Side-chain changes in a minibinder for a DUF305 protein

The target was a DUF305 domain-containing protein from Oricola cellulosilytica.

Target sequence: MMSGMASMMTGGGNMDMMGGNAGGMEAMAGSMPRPKGDQGPSSMAFSAANADMHRAMDFVYSGDADVDFARAMIAHHEGAIAMAKIALEHGADPEILELAANVVSAQGQEVEFMKAWLAKNGQ

Starting binder sequence: DSEDDDDEEDIEDIIKIVLRRLKKAGDDEEEAEVLIRILKALKKYFPEFKDELRDIIKWLKKKLKKQ

The predicted pose of the binder on its target:
Amino acid sequence: MMSGMASMMTGGGNMDMMGGNAGGMEAMAGSMPRPKGDQGPSSMAFSAANADMHRAMDFVYSGDADVDFARAMIAHHEGAIAMAKIALEHGADPEILELAANVVSAQGQEVEFMKAWLAKNGQ
Amino acid sequence: DSEDDDDEEDIEDIIKIVLRRLKKAGDDEEEAEVLIRILKALKKYFPEFKDELRDIIKWLKKKLKKQ
């Protein structure tokens, strides 16, 4: 078992998980508009993730399309991954949850590729 | 923000989600089945962690049988 996973399962991981989740949701809600429809925990989380993604995508373009694509797509994919984790936290439908797990894996791999490419190209 | 995240961090985040839902579920067998489905999907999409995920799935199934 990975050491990080074992630590979460054996230690006081329950307190860390509860605190981290609750704190993150509260901070995000305080800095962004409420959703127009439902205002339950998942809707608040999706609204926060959407706002964070758009803020991260709103950067000054360099004019180098390769660099700008990689930077923009990292921000986009991190938003998609955050939303997939929200679905995993609050969803119930196995097909949607399986899709969400796939999104985390596939888009996470693309993020790592783009970060490595940027690093290799002096960015 | 997302500069050096890797598969291990993403899996840790999802495992934390599963543990939170499990704690809330108590004796809810339907919820526990959903959590097993999440873990099986992780094993499919993060095959480098398949042995660790298999062990967690076995642990959860054992817990369900005792209910």

All structures and binding effects here were computed, and none has been tested experimentally.

1. The first candidate carried Ile15Tyr/Lys16Phe/Trp59Phe. Binder Ile15 had packed against target Met5 and Met8, Lys16 against Met8, and Trp59 against Met9. Predicted binding was essentially unchanged, so the starting sequence remained the working design. None of the new aromatic side chains held a steady target contact, suggesting that these methionine contacts contributed little.

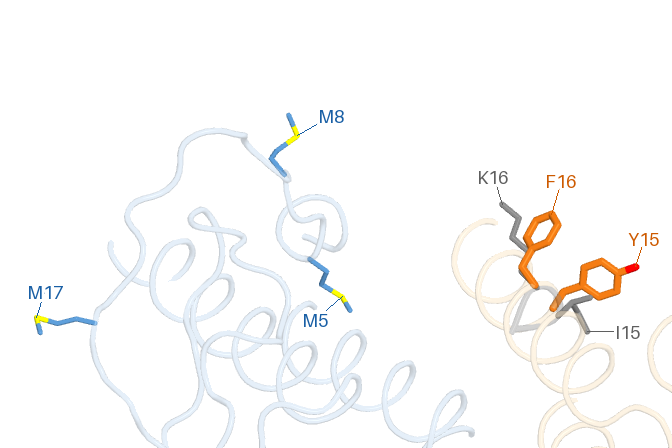
Ile15Tyr and Lys16Phe near target Met5, Met8 and Met17, with old side chains gray, new ones orange and target residues blue. In every panel, a dashed line is a polar contact in that particular model; the description keeps to bonds found in a majority of the models.

2. Asp6Pro/Asp27Lys/Arg54Gln changed an aspartate in the binder's first helix that grazed target Glu112, plus two residues without steady target contacts. This candidate was predicted to bind better and became the working design. Pro6 packed against Glu112, and binder Glu8 reached target Met1, while Lys27 and Gln54 made no lasting contact. Removing a negative charge beside Glu112 may have helped, although no change was tested alone.

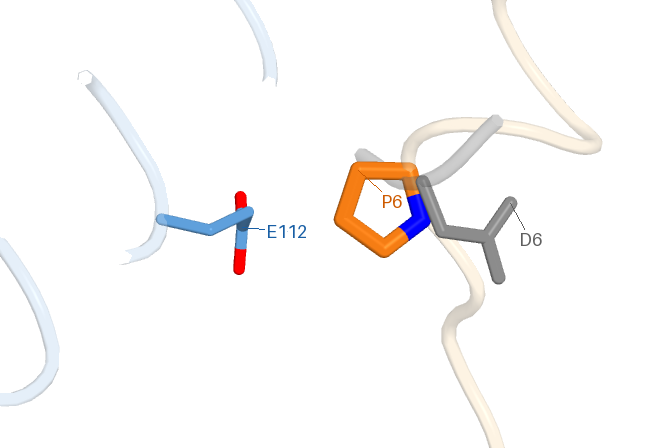
Asp6Pro beside target Glu112.

3. Next came Leu19Met/Arg21Ala/Tyr45Trp. Leu19 had rested on target Met8, and Arg21 had hydrogen-bonded to the backbone of target Leu88 and Gly91. Tyr45, in the binder's second helix, had lain across target Glu98, Ala101 and Asn102, with hydrogen bonds to Glu98 and Ser105. The set was predicted to diminish binding sharply and was discarded. No reliable binding geometry emerged. Alanine cannot reproduce arginine's side-chain hydrogen bonds, and tryptophan is bulkier than tyrosine and lacks its hydroxyl, so either could have been responsible.

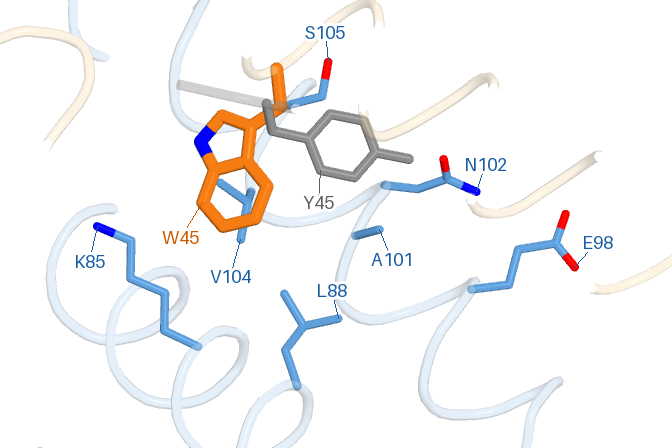
Tyr45Trp among target residues including Glu98, Ala101, Asn102 and Ser105.

4. In Glu12Asp/Phe46Leu, the outgoing Glu12 had only brushed target Met1, whereas Phe46, in a binder loop, had packed against target Val104 and Ser105. The candidate was predicted to bind much worse and was dropped. Its placement on the target was uncertain. Losing the broad phenyl ring seemed the likelier cause, since leucine covers less surface.

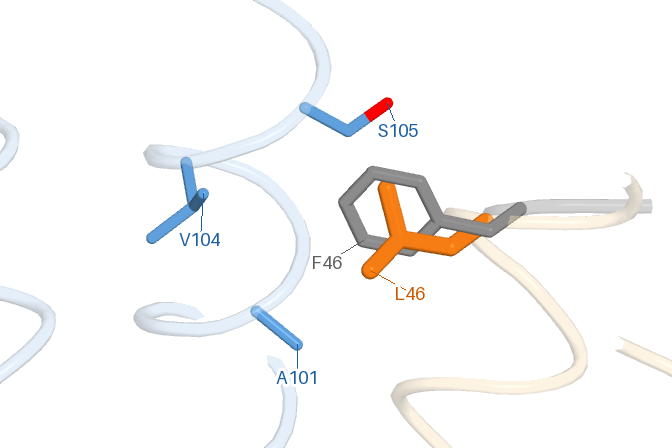
Phe46Leu near target Ala101, Val104 and Ser105.

5. Phe49Ile/Glu52Tyr/Trp59Met altered the binder's third helix, where Phe49 had touched target Met1, Glu52 had touched Met1, Met2 and Met5, and Trp59 had touched Met9. Predicted binding stayed about level, and the working design stood. The binder shifted, and none of the replacements engaged the target steadily. Again, the target's N-terminal methionines appeared dispensable.

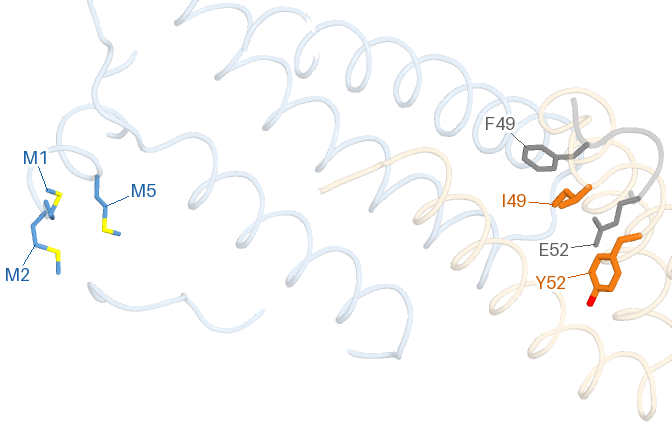
Glu52Tyr and Phe49Ile near target Met1, Met2 and Met5.

6. Lys44Arg/Trp59Asp replaced a lysine salt-bridged to target Glu98 and the tryptophan on target Met9. The pair was predicted to diminish binding and was not kept. Arg44 preserved the salt bridge, but Asp59 had no stable partner, and the binder moved, losing the packing of its Asp10 against target Lys85. Since earlier candidates had lost the Met9 contact harmlessly, aspartate may instead have unsettled the binder's own helix.

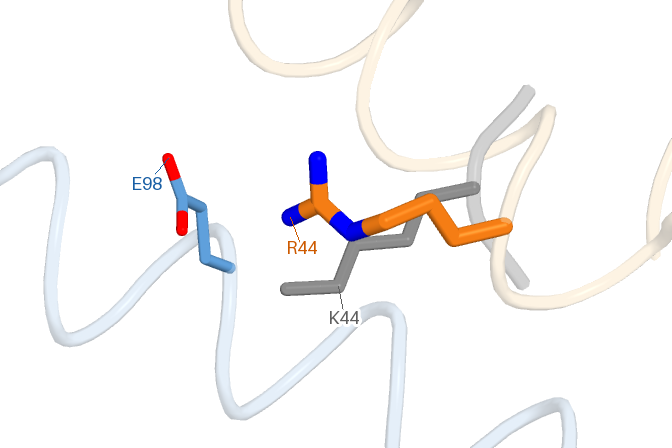
Lys44Arg beside target Glu98.

7. Ile11Asp/Trp59Arg put charges where Ile11 had skimmed target Met1 and Met5 and Trp59 had met Met9. Much worse binding was predicted, and the changes were dropped. Asp11 made no steady contact, and Arg59 only grazed target Thr10. Binder Asp10 and Ile14 lost their packing on target Val104 and Leu88, respectively. The charges may have disturbed nonpolar packing between the binder's helices.

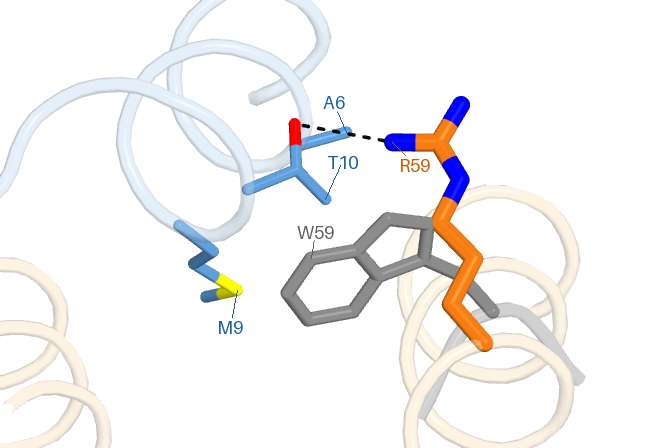
Trp59Arg near target Ala6, Met9 and Thr10.

8. The next changes were Ile17Lys/Arg37Asn/Trp59Ile. Ile17 had packed against target Lys85 and Glu89, Arg37 against Pro94, and Trp59 against Met9. This candidate was predicted to bind far worse and was set aside. In a shifted complex, Lys17 formed a salt bridge with Glu89 but left Lys85, Asn37 scarcely reached Pro94, and Ile59 had no steady contact. The new charge pair may have been a poor substitute for isoleucine's nonpolar packing.

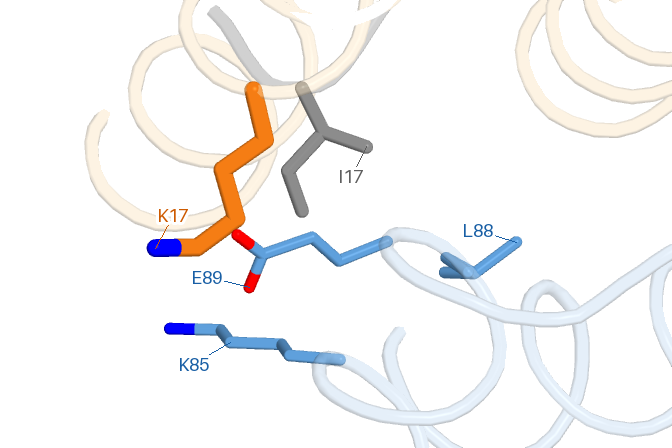
Ile17Lys near target Lys85, Leu88 and Glu89.

9. Arg37Gln/Phe49Leu replaced residues that had packed on target Pro94 and Met1, respectively. The combination was predicted to boost binding and became the working design. Gln37 touched Pro94 only lightly, and Leu49 had no steady target contact. The binder shifted, so that its Arg20 packed against target Glu89 while its Ile14 drew away from target Leu88 and Val104. These contacts did not readily explain the gain.

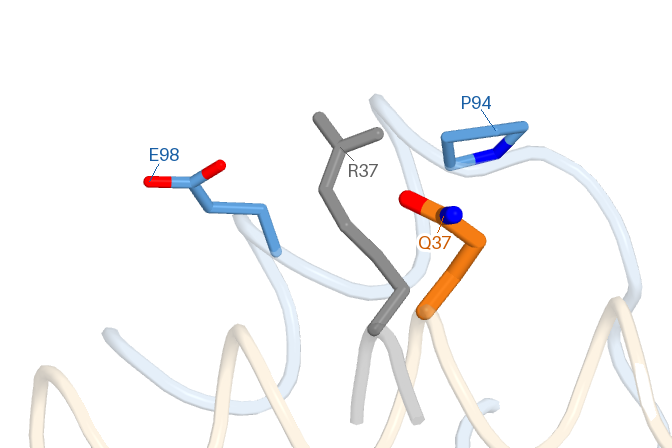
Arg37Gln near target Pro94 and Glu98.

10. Asp5Thr/Glu31Ala/Gln37Arg restored arginine where Gln37 had brushed target Pro94. Asp5 had sat near the like charge of target Glu112, and Glu31 had lacked a steady target contact. The candidate was predicted to bind much worse and was rejected. No dependable complex was modeled. Earlier working designs had accommodated Arg37, and removing Asp5 should have eased repulsion, so the cause remained unclear.

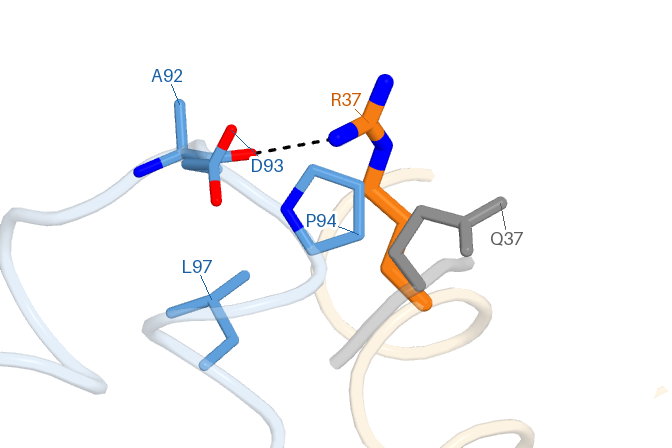
Gln37Arg near target Ala92, Asp93, Pro94 and Leu97.

11. Asp7Ala/Ile38Val shortened two side chains. Asp7 had made a backbone hydrogen bond with target Glu112 despite their like charges, and Ile38 had packed on target Leu97. Predicted binding hardly moved, leaving the working design in place. Ala7 kept the hydrogen bond, Val38 still met Leu97, and binder Leu42 gained packing on target Leu88. Neither original side chain seemed essential.

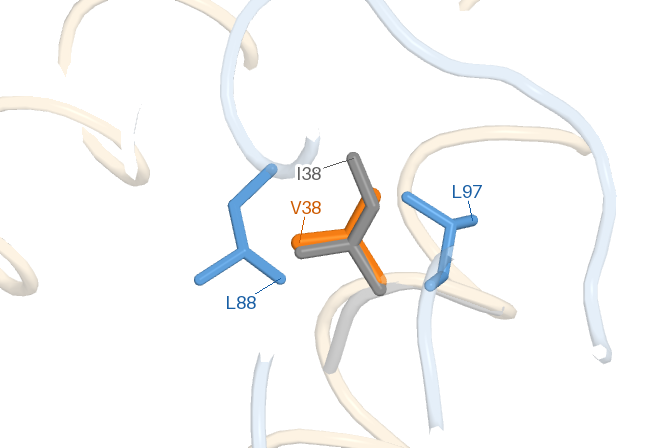
Ile38Val near target Leu88 and Leu97, with the old binder overlaid on the new pose.

12. Asp7Ala/Glu30Ala/Ala41Val revisited the aspartate beside target Glu112. Glu30 had made no steady target contact, while Ala41 had packed against target Glu98. These changes were predicted to diminish binding greatly and were not adopted. Ala7 and Val41 kept those contacts and Ala30 gained none, but binder Tyr45 lost its backbone hydrogen bond with target Ser105. With Asp7Ala tolerated in the previous candidate, suspicion fell on the branched valine, which may have crowded the helices one turn from Tyr45.

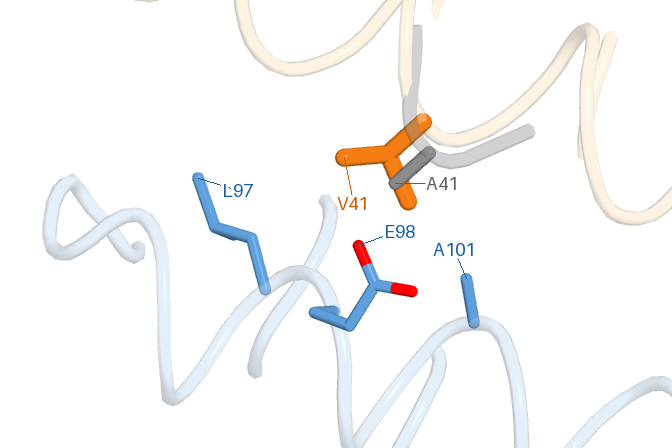
Ala41Val near target Leu97, Glu98 and Ala101.

13. Ile14His/Ala41Val paired the same change opposite target Glu98 with replacement of an isoleucine that grazed target Val104. Far worse binding was predicted, so the working design was retained. The binder had no well-defined placement. This fitted crowding at position 41, though a polar histidine at the nonpolar position 14 could also have contributed.

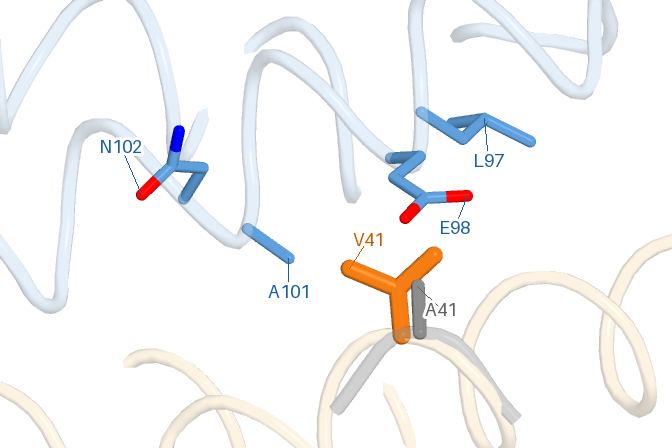
Ala41Val overlaid on the earlier pose, near target Leu97, Glu98, Ala101 and Asn102.

14. In Leu42Gln/Tyr45Arg, the original leucine had lightly touched target Leu88 and Ala101, and the tyrosine had spanned target Glu98 to Ser105. The candidate was predicted to bind much worse and was discarded. No convincing complex resulted. Arginine could in principle pair with Glu98, but it probably could not replace the ring's fit, while glutamine may have weakened the binder's core.

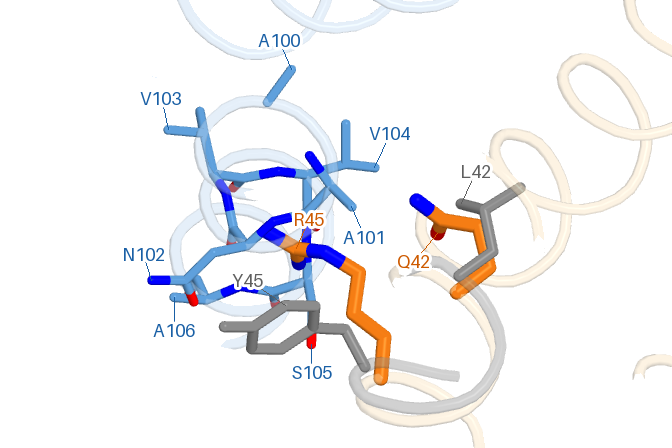
Tyr45Arg and Leu42Gln overlaid on the earlier pose, along target Ala100 through Ala106.

15. Ile17Gln/Lys44Met changed the isoleucine lying against target Lys85, Leu88 and Glu89, and the lysine paired with target Glu98. The changes were predicted to diminish binding severely and were dropped. The binding geometry was unresolved. Methionine cannot form the salt bridge, and glutamine, like lysine earlier, put a polar group at position 17. Either could have mattered.

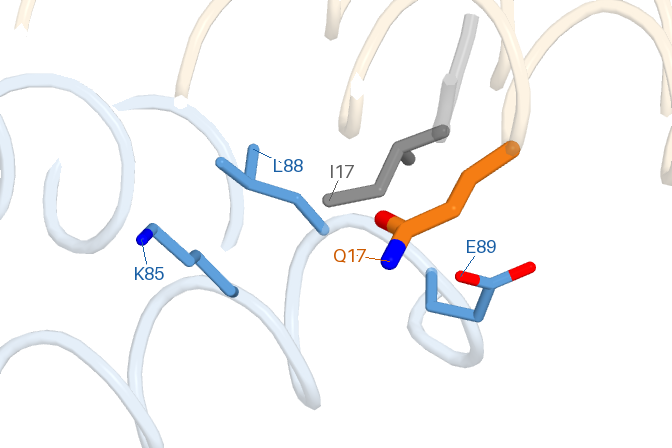
Ile17Gln overlaid on the earlier pose, near target Lys85, Leu88 and Glu89.

16. Ala41Glu/Leu42Asn/Tyr45Thr altered second-helix residues that had contacted target Glu98, Leu88 and the stretch from Glu98 to Ser105, respectively. This candidate was predicted to bind far worse and was not kept. It could not be placed reliably. Glu41 would probably repel Glu98, while asparagine and threonine offer less nonpolar surface than the residues they replaced.

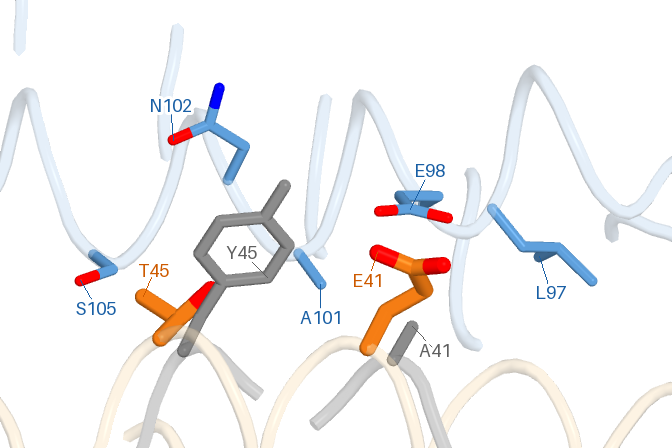
Tyr45Thr and Ala41Glu overlaid on the earlier pose, near target Leu97, Glu98, Ala101, Asn102 and Ser105.

The best design was candidate 9, carrying Asp6Pro/Asp27Lys/Arg37Gln/Phe49Leu/Arg54Gln. It was predicted to bind far better than the starting binder, with a confidently modeled interface.

Final binder sequence: DSEDDPDEEDIEDIIKIVLRRLKKAGKDEEEAEVLIQILKALKKYFPELKDELQDIIKWLKKKLKKQ

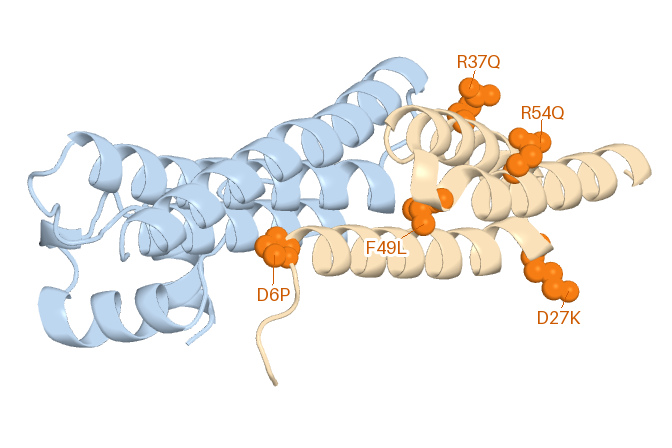
The final complex, with the target pale blue, the binder pale orange and side chains differing from the start as orange spheres.

The predictions favored binding along the target's helical surface from Lys85 to Glu112, with little need for its N-terminal methionines. On the binder's first helix, the preferred design set acidic Asp10 and Asp13 against target Lys85, nonpolar Ile17 against Leu88 and its neighbors, basic Arg20 against Glu89, and Arg21 against the nearby backbone. Uncharged Pro6 rested on target Glu112.

Farther along the binder, the predictions favored a nonpolar residue at 38 for target Leu97, a small Ala41 and a positive residue at 44 facing Glu98, tyrosine at 45 over Ala101, and phenylalanine at 46 on Val104. They disfavored larger residues at 41, replacement of Tyr45 or Phe46, loss of Arg21, and polar or charged substitutions at 11, 14, 17, 42 and 59. Because every candidate combined changes, these individual preferences remained inferences.